A surface of exposed arginines, histidines and glutamates, broken by a few aliphatic side chains, poses a problem of exchange: a binder must compensate for the water it strips from each polar group. Such a site, spread over strands, loops and a helix, was presented by a bacterial HicA family toxin of a type II toxin-antitoxin system.

Target sequence: MSHKHQSLLYSIFQDPLPSNIHWREVESLLHHLGATVEPILGARFRVVLNQYEFVVHRPHHGNECSKQEIKHLRECLTNSGMTPSGYDEKFG

Starting minibinder, 91 residues: NAAYDRAMVRFFRRAIRTILDIIDTIKALLRRAAGAGDRRAVRRLERALDAAYSLLYAVERQLLPFEREYRERRAANGGEEDEEIEELLRQ

Modelled complex:
Amino acid sequence: MSHKHQSLLYSIFQDPLPSNIHWREVESLLHHLGATVEPILGARFRVVLNQYEFVVHRPHHGNECSKQEIKHLRECLTNSGMTPSGYDEKFG
Amino acid sequence: NAAYDRAMVRFFRRAIRTILDIIDTIKALLRRAAGAGDRRAVRRLERALDAAYSLLYAVERQLLPFEREYRERRAANGGEEDEEIEELLRQ
């Protein structure tokens, strides 16, 4: 039922990466996916999703995530099994 | 032991802060190079930025086990906190 979360997840897996992904949308998506999201050192967040632990960074300027930060998120989502197909299987 | 854990957390925190400062500097230089239309500088700075993020995430992977071990030890010790480690983790 969450069209915005599904669209965002799919956007994270696009090439080329979109330039308009905001941290608040990423944080909301992670909560929707059932992740634990905990603030830690240096504007970092410890995330646990499907028992896979990783760190993401909040952007330093403005609200938009850098492409390097989104690429990292894509890798972490993949390692946790939360690809577009994984999302469709769980929420579809 | 707690003294070793504190030393490792301090080391990794310092490394992460340094890398984040380097990333901020590269981003500022990138904005200036892009504004000047200096395409060669932009390409070089983007490669530098990619490398800095790669280093950041490599350091993150090393710090996570220490943070996890501390949390497990704290739980095993009835929730007793190490004030210095807790302060370092909050930053």
């Amino acid at each position: 039922m969450s069209h915005k979360h599904q669209s965002l997840l799919y956007s994270i897996f696009q090439d080329p990466l979109p330039s308009n992904i905001h941290w608040r949308e990423v944080e909301s998506l992670l909560h929707h996916l059932g992740a634990t999201v905990e603030p830690i050192l240096g504007a970092r967040f410890r995330v646990v999703l499907n028992q896979y632990e990783f760190v993401v960074h909040r952007p330093h300027h403005g609200n938009e995530c850098s492409k390097q930060e989104i690429k990292h998120l894509r890798e972490c989502l993949t390692n946790s099994g939360m690809t577009p197909s994984g999302y469709d299987e769980k929420f579809g | 032991n707690a003294a070793y854990d504190r030393a490792m957390v301090r080391f990794f925190r310092r490394a992460i802060r340094t890398i984040l400062d380097i990333i901020d500097t590269i981003k500022a230089l990138l904005r200036r190079a892009a504004g000047a239309g200096d395409r060669r500088a932009v390409r070089r700075l983007e490669r530098a930025l990619d490398a800095a993020y790669s280093l950041l995430y490599a350091v993150e992977r090393q710090l996570l086990p220490f943070e996890r071990e501390y949390r497990e030890r704290r739980a095993a010790n009835g929730g007793e906190e190490d004030e210095e480690i807790e302060e370092l983790l909050r930053q």

Each variant was made from the template, meaning the best design up to that point. The structures and binding effects, however plausible, were computed and not measured.

## Variant 1: R13S

With R13S, the complex was predicted to hold together about as well as before. In helix 1 of the binder, R13 had only grazed target L41, and serine made no lasting contact. Little appeared to depend on the long side chain, and the template was kept.

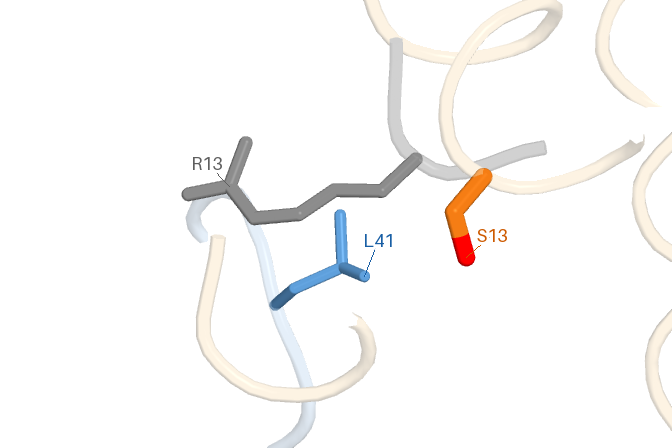
R13S beside target L41, with the old side chain gray, the new one orange and target residues blue. The close-ups each come from a single predicted structure, whose polar contacts are dashed; the text goes by what most predictions agree on, which may be fewer bonds.

## Variant 2: R13M/L49N/Y53S

For R13M/L49N/Y53S, the computed verdict on binding was unfavorable. In helix 2, L49 and Y53 had rested against target Q68, and Y53 had hydrogen-bonded to target S66 and E69. Their replacements merely brushed Q68, M13 skimmed target R44, and the binder shifted, picking up contacts farther along helix 2. Losing the tyrosine was a plausible cause, though not an isolated one.

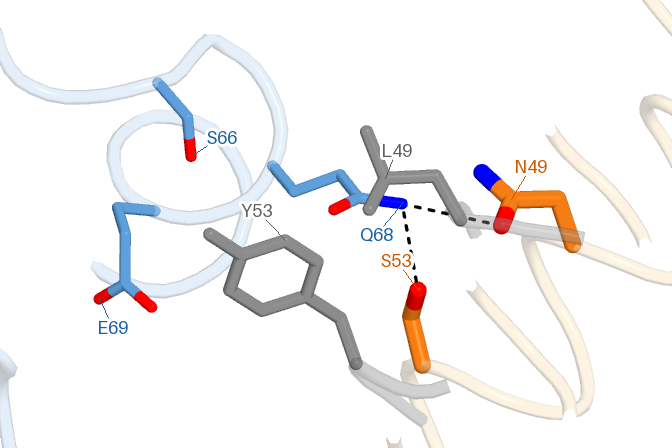
Y53S and L49N with target S66, Q68 and E69.

## Variant 3: L49K

L49K left the design an about equally good binder in the prediction. Lysine lay against target Q68 as leucine had, presumably using its methylene groups, although binder Y57 lost contact with target H57. The template retained leucine.

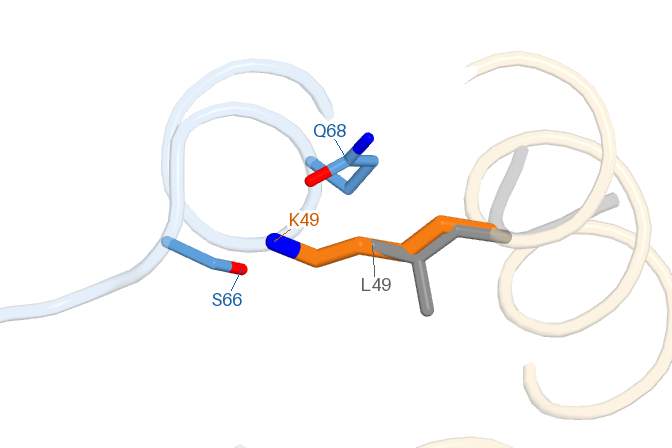
L49K with target S66 and Q68.

## Variant 4: Y57E

Y57E rendered the modelled binder far less potent at binding the target. The tyrosine, in helix 2, had packed against target H57 and H72; with glutamate, no reliable binding arrangement emerged. A flexible carboxylate probably could not replace the broad face that a ring offered these histidines.

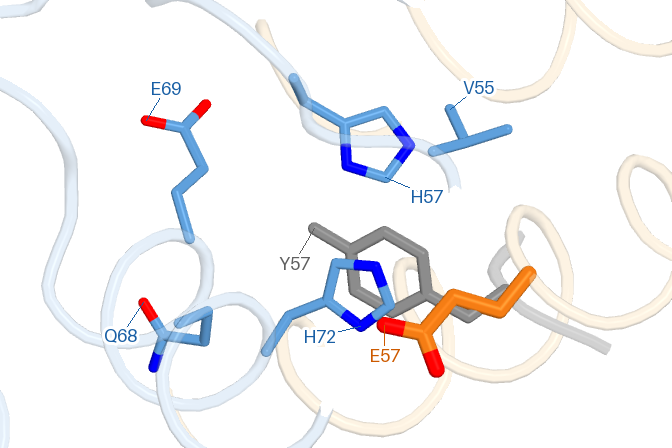
Y57E among target V55, H57, Q68, E69 and H72.

## Variant 5: D50P

Introduced into the template, D50P produced a loss in predicted binding. D50 had hydrogen-bonded to target Q68, and the variant could not be placed with confidence. Proline lacks both a polar side chain and a backbone NH, so it may have distorted helix 2 as well as removing that bond.

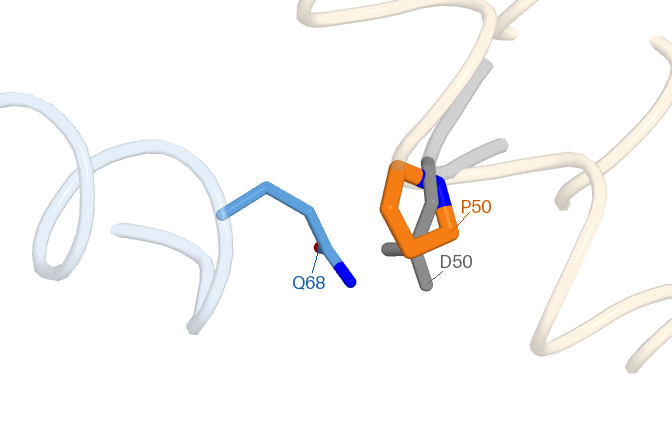
D50P beside target Q68.

## Variant 6: L20Y/Y57F/E60D

Owing to L20Y/Y57F/E60D, the modelled complex strengthened, and this variant became the template. In helix 1, L20 had scarcely reached target H57, whereas Y20 hydrogen-bonded to it and leaned on target H60. F57 preserved the packing against target H57 and H72 without a hydroxyl. D60, in helix 2, kept the glutamate's links to the target: a salt bridge to R44, packing against V55 and a hydrogen bond to H57.

Elsewhere, binder D24 gained a hydrogen bond to target H61, while Y53 lost its bond to target E69. Of the mutated positions, 20 changed its contacts most, but the gain could be assigned only to the set.

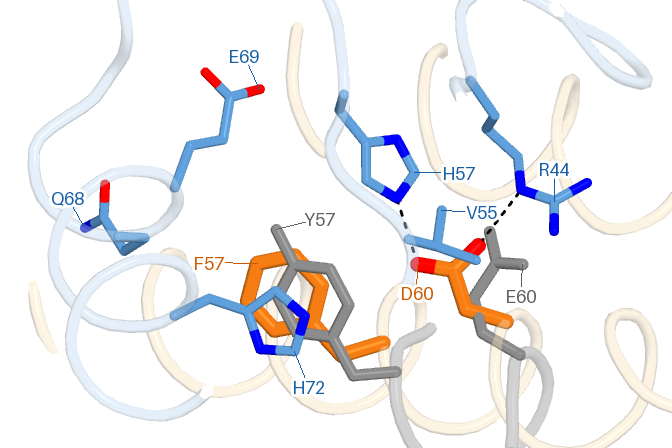
Y57F and E60D with target R44, V55, H57 and H72.

## Variant 7: Y20F/D24P/E67K

The predicted effect of Y20F/D24P/E67K on binding was strongly unfavorable. The mutations removed the groups through which Y20 had bonded to target H57, D24 to target H60 and H61, and E67, in helix 2, to target R44. No dependable complex was obtained. Lost hydrogen bonds, a proline within helix 1 and a charge reversal near arginine could all have contributed.

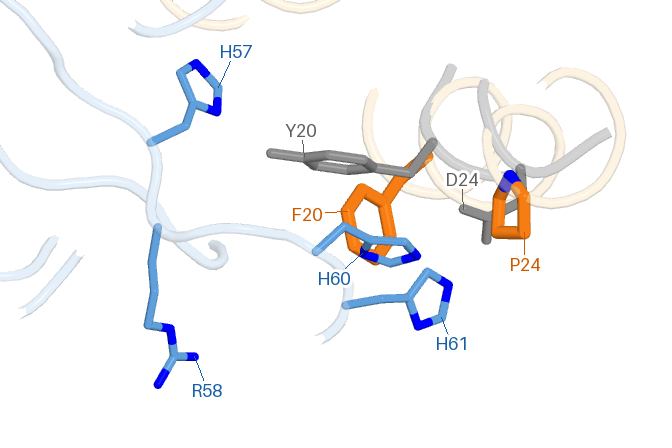
Y20F and D24P, laid onto the template's pose, with target H57, R58, H60 and H61.

## Variant 8: L64Y

L64Y left the design a weaker binder by prediction. From helix 2, leucine had covered the target strand residues E53, F54 and V55. Tyrosine hydrogen-bonded to E53 but packed against target I40 and R46 instead, and binder L63 lost touch with target R44. The new bond apparently did not repay the loss of leucine's fit.

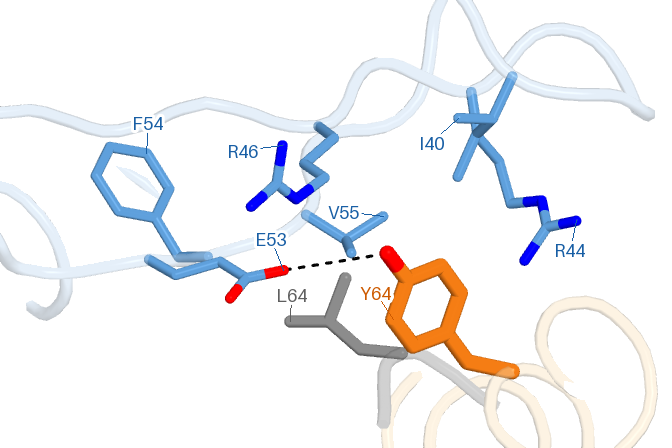
L64Y with target I40, R46, E53, F54 and V55.

## Variant 9: L63E

L63E made the binder neither appreciably more nor less potent in the computation. At this helix 2 position, packing against target R44 became a salt bridge, and binder Y20 gained packing against target H57. The cost of desolvating the new charge may have offset its attraction. Leucine stayed.

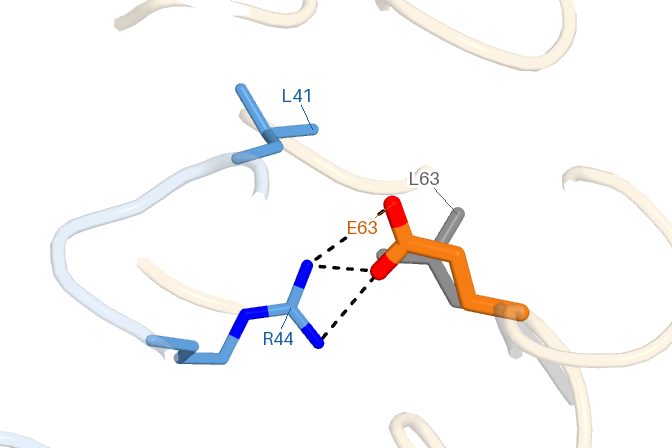
L63E beside target L41 and R44.

## Variant 10: Y20Q/L49Y/D50Y

Placed in the template, Y20Q/L49Y/D50Y caused a large loss in expected binding. The ring that had met target H57 and H60 was gone, and two bulky tyrosines replaced residues that had engaged target Q68. The binder's position became uncertain, so lost contacts and possible crowding could not be told apart.

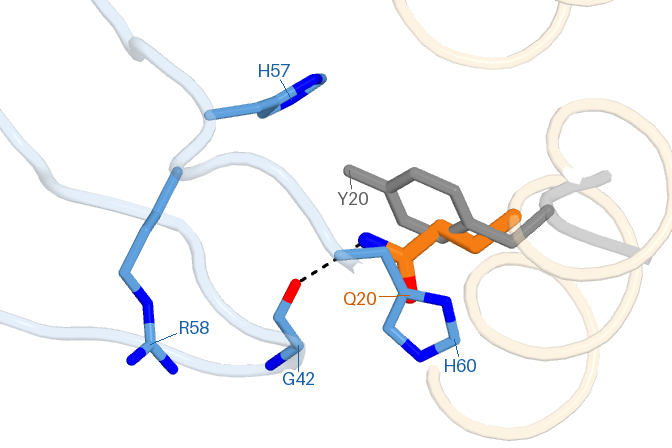
Y20Q with target G42, H57, R58 and H60.

## Variant 11: L56Y

Owing to L56Y, the predicted complex weakened greatly. Locally the exchange looked productive, since tyrosine in helix 2 kept leucine's packing against target H57 and added a hydrogen bond to it. However, binder Y20 lost its own bond to H57, D24 lost its bond to target H61, and R13 moved near the like charge of target R44. The larger residue seemed to gain its contact at the expense of helix 1.

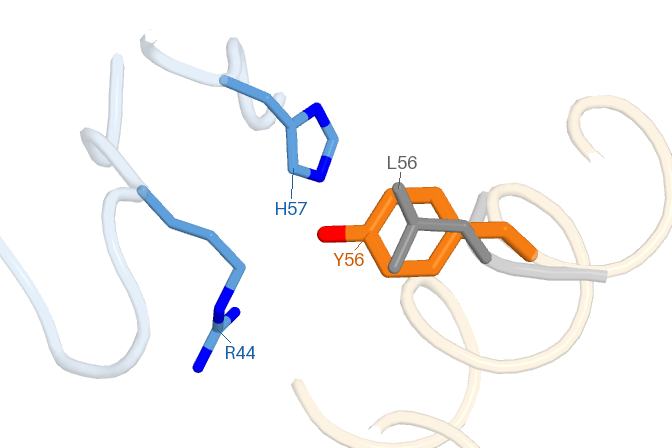
L56Y with target R44 and H57.

## Variant 12: Y53Q

For Y53Q, the modelled binding verdict was sharply unfavorable. Tyrosine had spanned target S66, Q68 and E69 while hydrogen-bonding to S66, and the glutamine variant found no convincing placement. Because glutamine can also form hydrogen bonds, this single mutation suggested that the ring's shape and reach mattered, in keeping with variant 2.

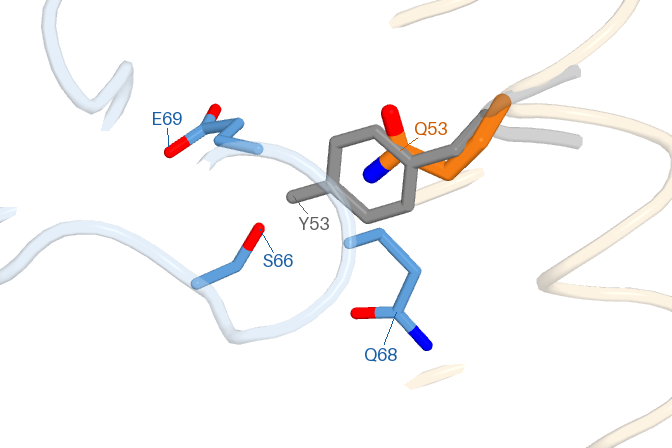
Y53Q with target S66, Q68 and E69.

## Variant 13: I16E

I16E left the design a stronger predicted binder and was carried forward. Isoleucine in helix 1 had made only glancing contact with target L41 and R44. Glutamate settled against target G42, R44 and H57, forming a salt bridge to R44 and hydrogen bonds to H57 and the backbone of A43. Unlike E63 in variant 9, this carboxylate had several polar partners, which probably repaid its loss of water.

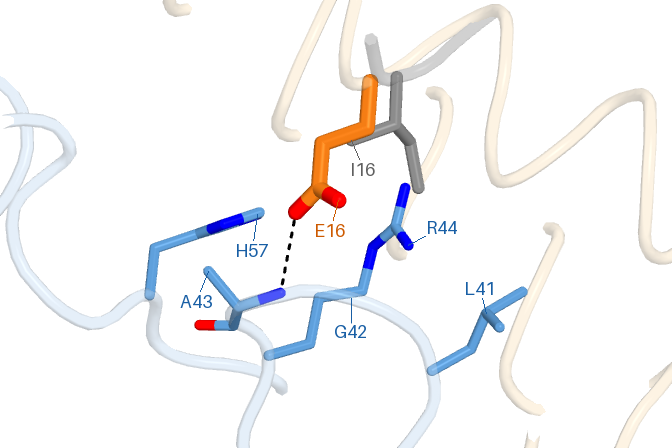
I16E among target L41, G42, A43, R44 and H57.

## Variant 14: L49K

On the template now carrying E16, L49K rendered the binder far less potent in the prediction. Lysine again preserved the packing against target Q68. In the other helix, however, E16 lost its contacts with target G42 and A43, and R13 left target L41 and approached target R44. The local contacts did not explain these remote changes or the contrast with variant 3.

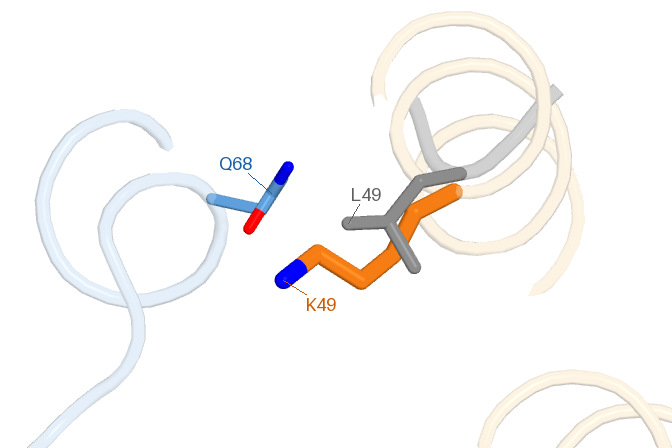
L49K beside target Q68.

## Variant 15: E16I/Y20L/L49I

Introduced together, E16I/Y20L/L49I lowered computed binding. Two of the mutations restored starting residues: I16 kept only packing against target R44, and L20 gave up the bond to target H57 and hardly reached target H60. I49 barely met target Q68. Although binder E67 regained a salt bridge to R44, the loss was consistent with a role for the polar contacts of helix 1.

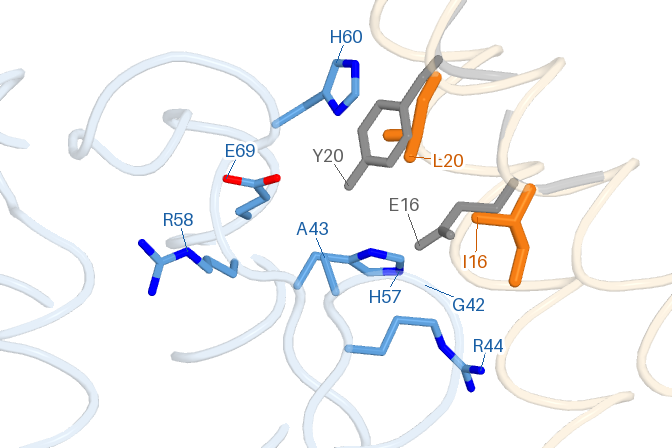
E16I and Y20L with target G42, A43, R44, H57 and H60.

## Variant 16: E67L

With E67L, the complex was predicted to strengthen, and the mutation entered the template. Glutamate had packed against target I40, which leucine touched only lightly, so the contacts did not account for the gain. Removing a charge that no longer had a salt-bridge partner on the target was one possible benefit.

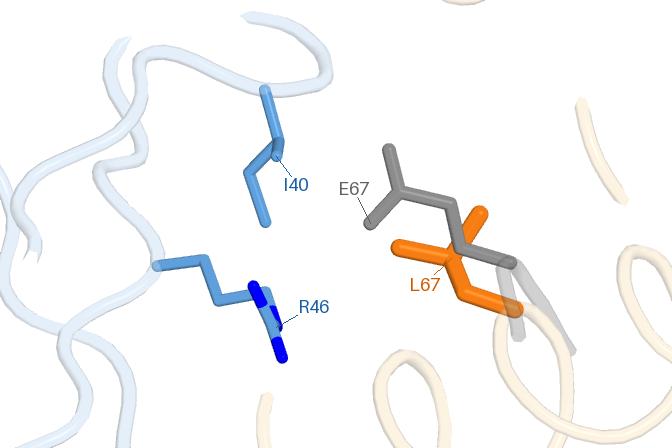
E67L beside target I40 and R46.

## Variant 17: D60L

The computed verdict on D60L was decidedly unfavorable, with a large loss of binding. Leucine packed against target R44 and V55 but could not reproduce aspartate's salt bridge to R44 or its hydrogen bond to target H57. Binder V9, F12 and E16 each lost a contact too. Since both glutamate and aspartate had served here, the carboxylate appeared to be what counted.

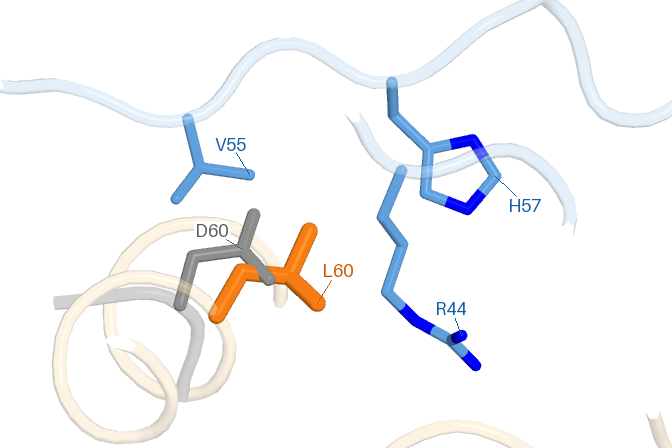
D60L with target R44, V55 and H57.

## Variant 18: L49K

On the template now carrying L67, L49K left predicted binding about unchanged. Lysine only skimmed target Q68, where leucine had packed, and it was not adopted. Neutral on two templates and very costly on another, this mutation seemed to depend on its background.

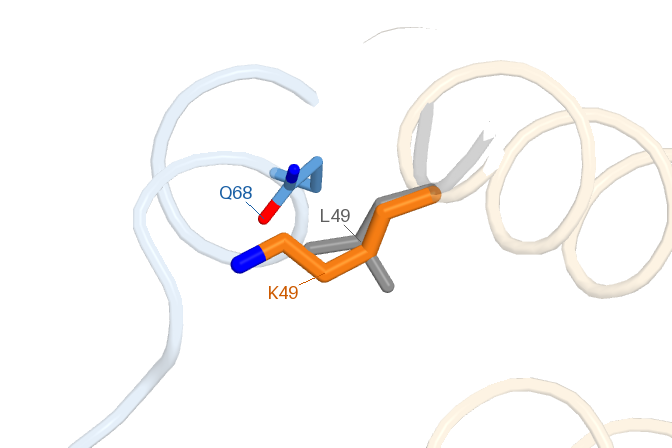
L49K next to target Q68.

## The design and its site

The best design carried I16E/L20Y/Y57F/E60D/E67L and was predicted to bind far better than the starting one, with a confidently modelled interface.

Final sequence: NAAYDRAMVRFFRRAERTIYDIIDTIKALLRRAAGAGDRRAVRRLERALDAAYSLLFAVDRQLLPFLREYRERRAANGGEEDEEIEELLRQ

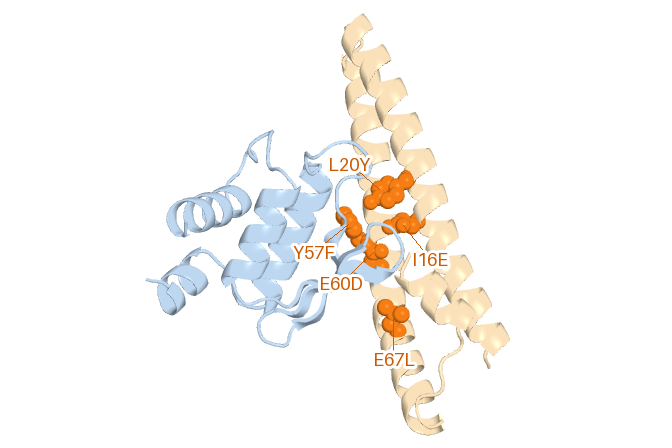
The whole final complex, with the target pale blue, the binder pale orange and side chains that differ from the start as orange spheres.

The predictions favored two helices converging on target R44 and H57, with a carboxylate from each, E16 and D60, engaging both residues. Around this center they favored aromatic rings: Y20 against target H57 and H60, Y53 across target S66, Q68 and E69, and F57 against target Q68, E69 and H72. Leucine suited position 56 beside target H57, position 64 over the target's E53 to V55 strand and, for less evident reasons, position 67. D24 supplied hydrogen bonds to target H60 and H61, and D50 to target Q68.

Positions 13 and 63 tolerated the single substitutions tried, whereas lysine at 49 was unreliable. The predictions disfavored trading the rings at 53 or 57 for smaller polar groups, enlarging L56 or L64 to tyrosine, removing the acid at 60, and placing proline within the contact helices. An added polar contact was most promising when it met several partners and left the neighboring bonds in place.